Design review of a minibinder against the Mth938-like domain-containing protein

The target is the Mth938-like domain-containing protein, with the sequence: MKITHYSFGKIVVDGNEYTQDLIVFPDKIFPSWWRKEGHCLCIEDLAEVLKNNVNILVVGTGAYERMRVPASLIEELKQKGIETFVSNTEKAVDLFNQFMDEGKNVAGAFHLTC

The starting binder is: SSEELREELRRFKREFLQIIKDNLLEMRDEGNLSASERKALEFRYYKLYSPAEDFFDRIDRIFRN

Every structure and binding outcome here comes from computation, and none has been measured in an experiment.

The first candidate, K13M/E53T/D54S, seems to hurt predicted binding relative to the starting design. It removes a positive charge from the binder's first helix and two negative charges from its second. Neither design can be placed reliably on the target, so contacts cannot explain the result. The starting design remains the parent, the best design so far and the base for the next mutations.

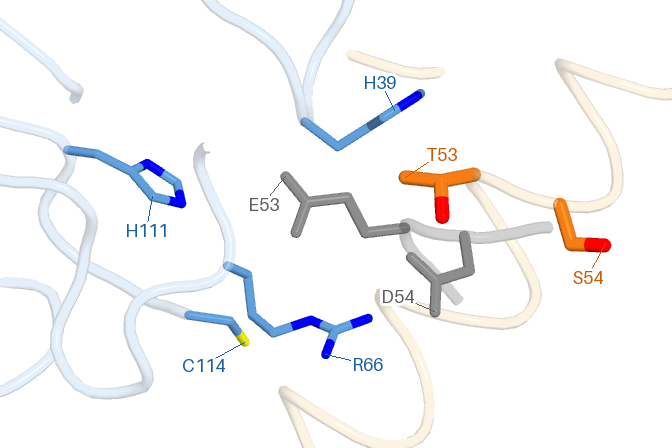
Binder mutations E53T/D54S are shown with target H39, R66, H111 and C114, with old side chains gray, new ones orange and target residues blue. Here and below, any dashes link polar atoms that lie close in one sampled model; only those that persist from model to model count as bonds in the text.

The K21T/Y49I candidate is predicted to bind more strongly than the parent, and replaces it. The binder now takes up a well-defined position. I49 on its second helix rests against target F8 and C114, while T21 on the first grazes target G9 and T113. A compact hydrophobic side chain plausibly suits the F8 and C114 patch better than tyrosine does, but the two mutations share the credit.

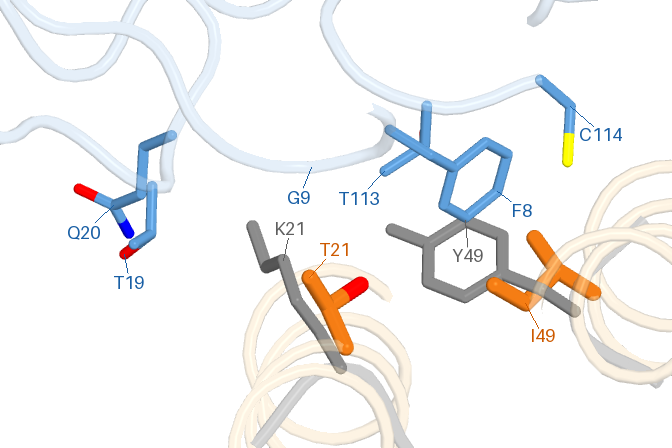
K21T/Y49I is shown with target F8, G9, T113 and C114.

The E53M mutation reduces predicted affinity for the target. In the parent, E53 on the second helix lies against target H39 and hydrogen bonds to it. With methionine, the binder's placement becomes uncertain, which suggests that this site prefers a polar partner.

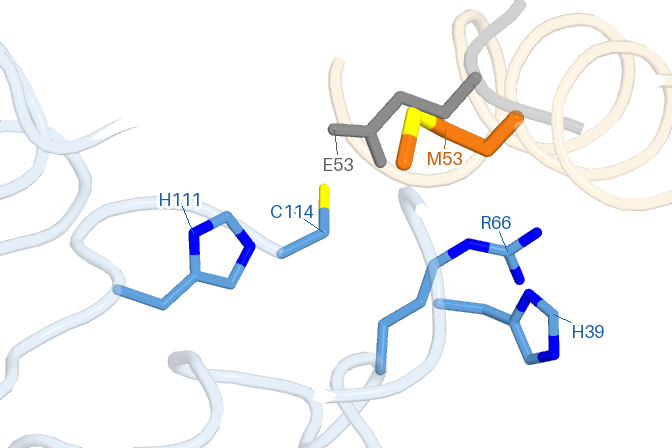
E53M is shown with target H39, R66, H111 and C114.

Under R10H/R14I/R28P, modelled binding is far worse, and no reliable complex emerges. On the parent's first helix, R10 brushes target K36, R14 lies against target W34, and R28 hydrogen bonds to target S7 and the F8 backbone. Proline cannot supply those bonds and tends to break helices, so it is a likely cause, though its effect is not isolated.

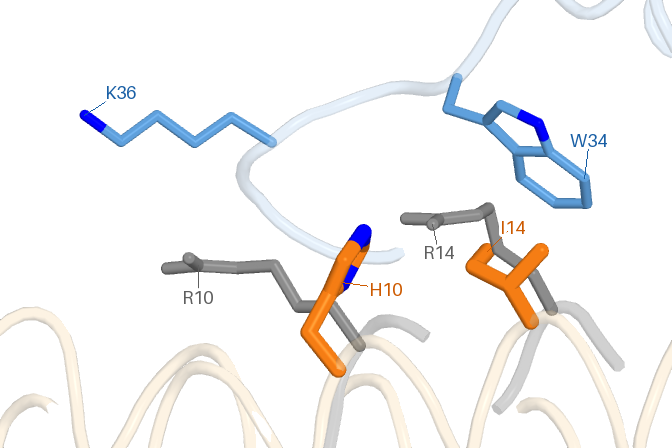
R10H and R14I are laid onto the parent's pose beside target W34 and K36.

Consider Q18M, which hurts predicted binding. The parent's Q18, on the first helix, hydrogen bonds to both the side chain and the backbone of target T19. Methionine lacks the amide for this, which may be why the candidate finds no settled position.

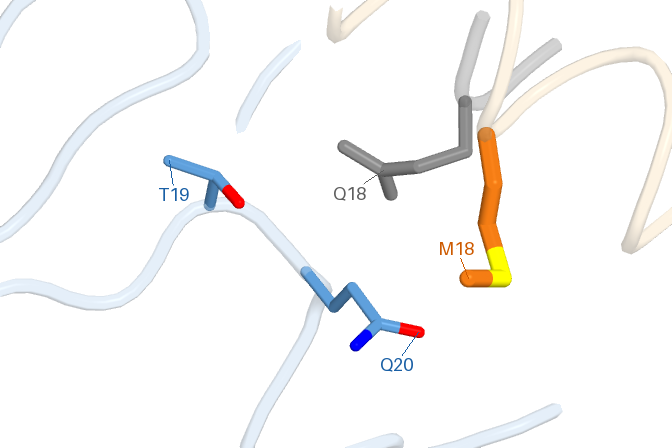
Q18M is shown with target T19 and Q20.

D22L seems not to matter for predicted binding. On the first helix, leucine sits against target T19, which aspartate only skims. Meanwhile binder Q18 trades its hydrogen bond to the T19 backbone for one to target Q20. These changes may cancel out, and the parent stays.

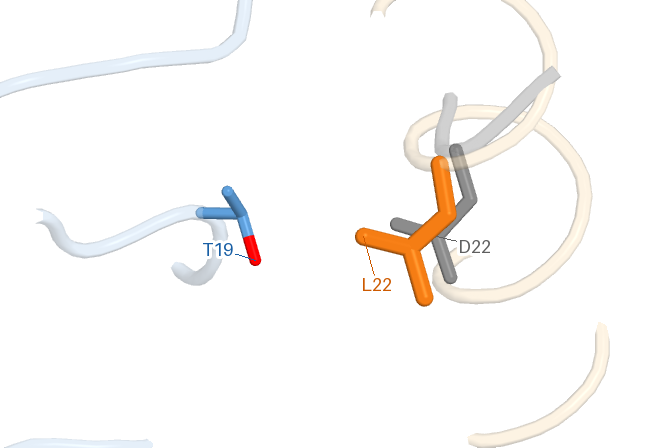
D22L is shown with target T19.

The R28D/E42L/D57L candidate is predicted to bind far less strongly than the parent, and cannot be placed with confidence. It removes the arginine that bonds to target S7 and F8. On the second helix it also replaces E42, which leans on F8, and D57, which contacts target G38 and hydrogen bonds to H39. Losing polar anchors on both helices probably contributes, but no single mutation can be blamed.

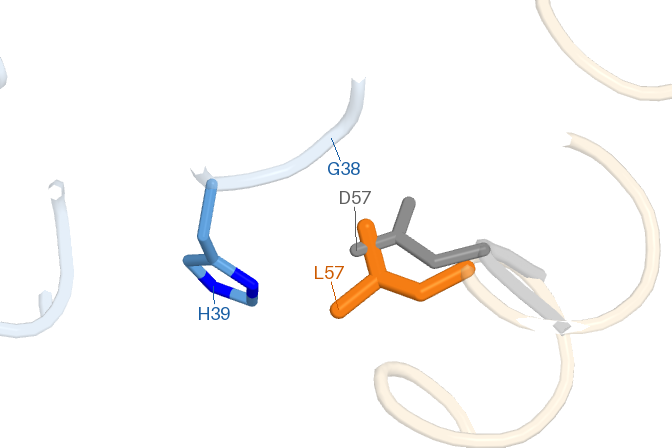
D57L is laid onto the parent's pose beside target G38 and H39.

The D29S mutation is roughly neutral for predicted affinity and is not kept. Serine gives up the first helix's salt bridge to target K10, and binder L25 loses touch with target G9. The salt bridge appears dispensable, perhaps because water competes well for these charges.

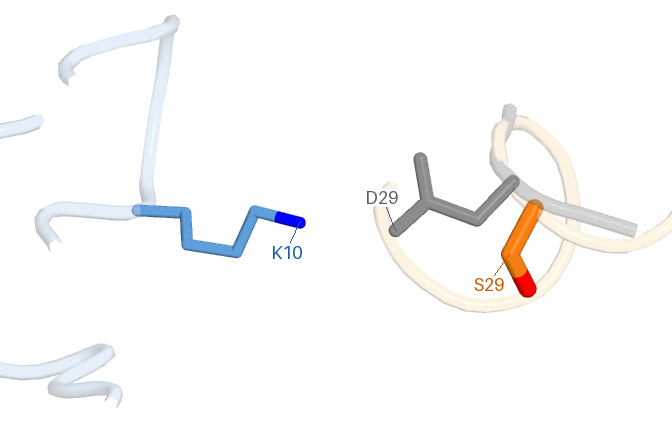
D29S is shown with target K10.

Under L25P, computed binding is far worse. The parent's L25 fits against target G9 and T19, whereas the proline candidate has no dependable placement. Proline probably both removes that packing and distorts the first helix.

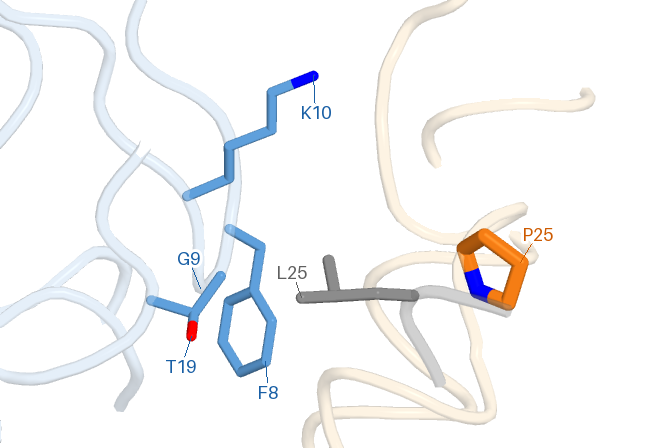
L25P is shown with target F8, G9, K10 and T19.

Take F12A/I20L/L24M, which greatly helps predicted binding and becomes the parent. Of these first-helix positions, only 24 steadily touches the target, meeting F8 as either leucine or methionine. The contact changes appear on the second helix: binder Y46 gains packing with target F8, binder E53 with target G38, and binder D54 takes over from D57 in hydrogen bonding to target H39. Binder D60 also no longer sits near the like charge of target E37. The helices may be settling differently against each other, but the gain belongs to the mutations as a group.

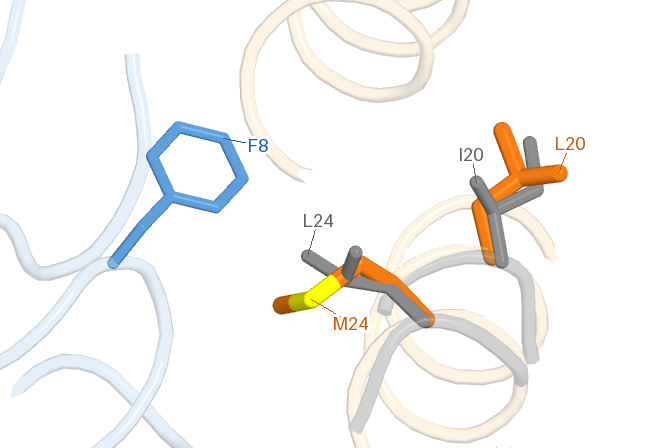
I20L and L24M are shown with target F8.

R38V/E53M/R58A seems to hurt predicted binding severely, leaving the binder's position unresolved. Of these second-helix residues, only E53 steadily engages the target in the parent, lying against G38 and H39 and hydrogen bonding to the latter. Its loss is a plausible contributor, although the arginines could matter indirectly.

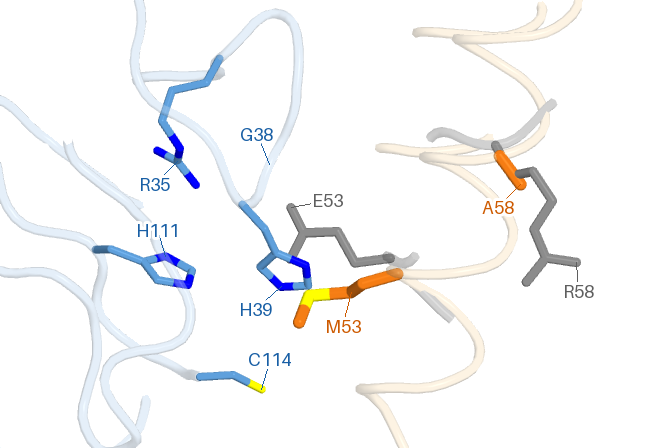
E53M and R58A are laid onto the parent's pose with target R35, G38, H39, H111 and C114.

The L5I/E53M candidate is expected to bind far less strongly than the parent, and also lacks a reliable placement. It again removes the glutamate facing target G38 and H39. Binder L5 has no lasting target contact, so any added cost of isoleucine may reflect its lower tendency to form a helix.

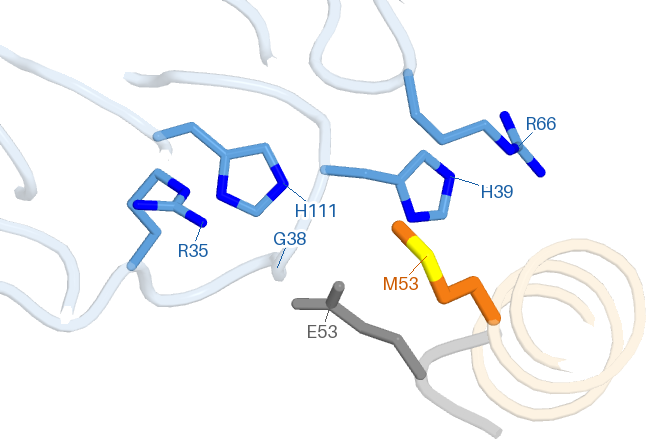
E53M is shown with target R35, G38, H39, R66 and H111.

The P51G/E53M/D60I mutations reduce predicted affinity. On the second helix, M53 still touches target H39 but loses the hydrogen bond and the contact with G38. Position 51 stays off the interface, and I60 gives up a glancing contact with target K36. Binder Y46 also loses its packing with target R66, binder D57 its bond to the G38 backbone, and binder R64 its salt bridge to target E37, suggesting that this helix loosens along its length.

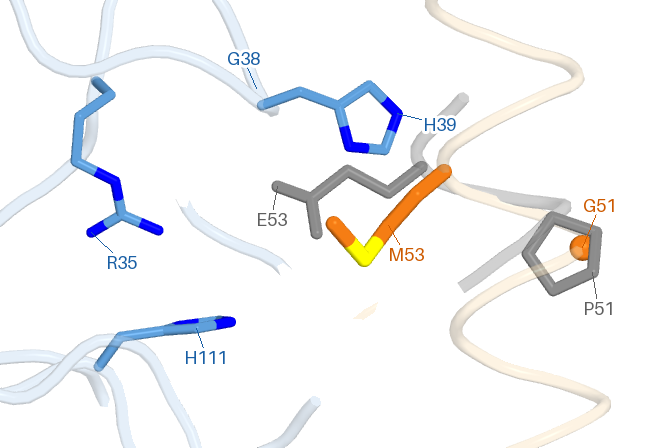
P51G and E53M are shown with target R35, G38, H39 and H111.

Under I19A, predicted binding is better, and the candidate becomes the parent. Neither side chain at this first-helix position has a steady partner on the target, so the contacts do not explain the gain. Alanine's strong preference for helices is one possible reason.

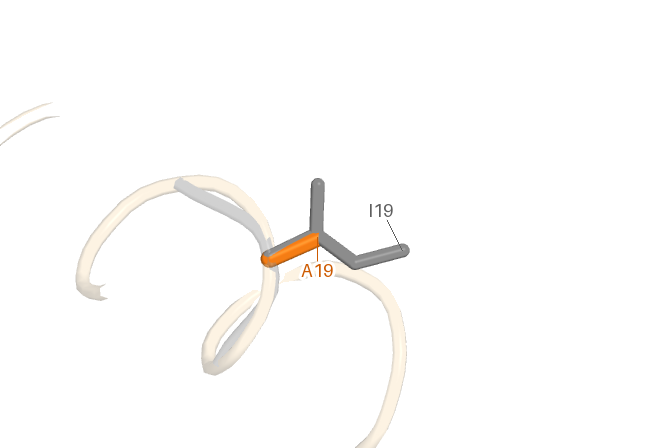
I19A is shown with no target residue close enough to draw.

Now consider E15R/E53M, which hurts predicted binding. Position 15 on the first helix stays off the interface. M53 keeps the glutamate's packing with target G38 and H39 and also reaches H111, while binder D57 gains a hydrogen bond to the H39 backbone. The added contacts do not account for the decline, which may instead reflect the shift toward positive charge.

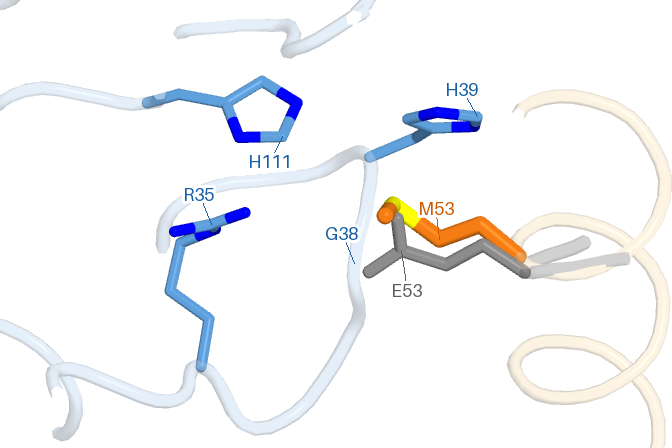
E53M is shown with target R35, G38, H39 and H111.

E3A/E4A/N65Q seems to make little difference to predicted binding and is not kept. These positions lie at the binder's ends, with no steady target contact before or after. Binder R64 comes near the like charge of target K36 without evident net cost.

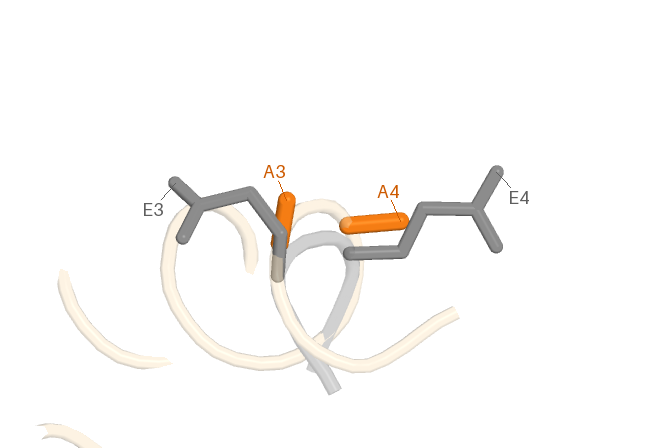
E3A and E4A are shown with no target residue close enough to draw.

With E53M alone, the candidate is predicted to bind less strongly than the current parent. Both side chains lie against target G38 and H39, and E53 has no hydrogen bond to H39 in this parent, so losing that bond cannot be the whole explanation for methionine's repeated cost. More plausibly, an acidic side chain suits a polar region that includes target R35, H39 and R66.

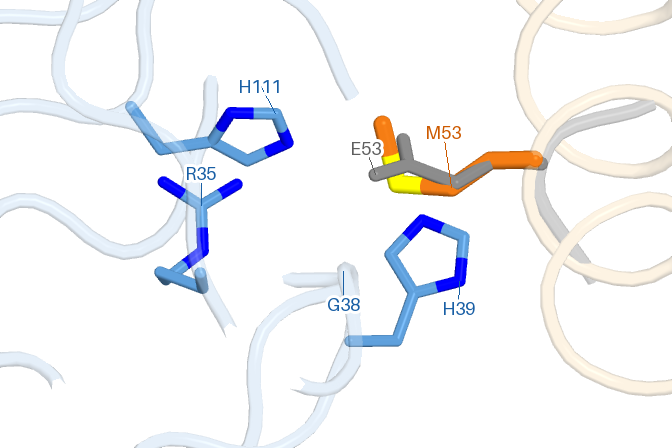
E53M is shown with target R35, G38, H39 and H111.

The best design overall carries F12A/I19A/I20L/K21T/L24M/Y49I. It has a confidently modelled interface and is predicted to bind far better than the starting design.

Its sequence is: SSEELREELRRAKREFLQALTDNMLEMRDEGNLSASERKALEFRYYKLISPAEDFFDRIDRIFRN

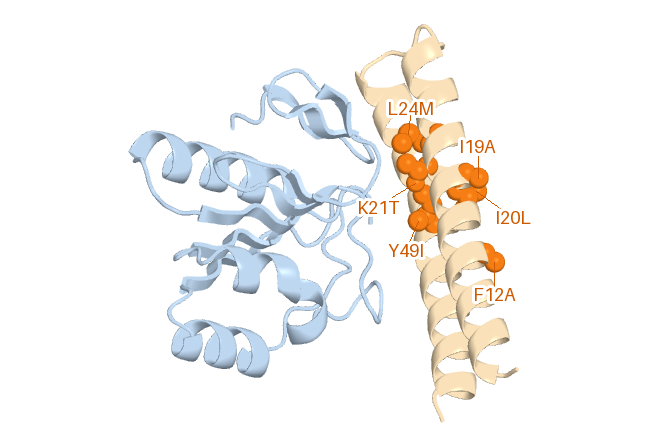
The whole final complex is shown with the target pale blue, the binder pale orange and the side chains that differ from the start as orange spheres.

The predictions favor a binder that covers target F8 and C114 with mostly hydrophobic side chains. Binder M24, E42, Y46 and I49 gather around F8, with Y46 and I49 also reaching C114. Aromatic F43 and Y46 on the binder meet target Y64, and binder R14 and L17 lie against target W34. The favored designs also have threonine at 21, alanine at 12 and 19, and leucine at 20, although only I19A is tested alone.

Around that patch, the predictions favor polar partners. On the binder's first helix, these are glutamine at 18 for target T19 and arginine at 28 for target S7 and the F8 backbone. On the second, acidic E53, D54 and D57 face the target's E37 to H39 loop, binder S50 and D54 engage target R66, and binder R61 and R64 pair with target E37. Binder positions 22 and 29 and the chain ends tolerate the mutations tried. The predictions argue against proline in the contact stretch of the first helix, removing several polar anchors at once, and methionine at 18 or 53, even where it appears to add packing.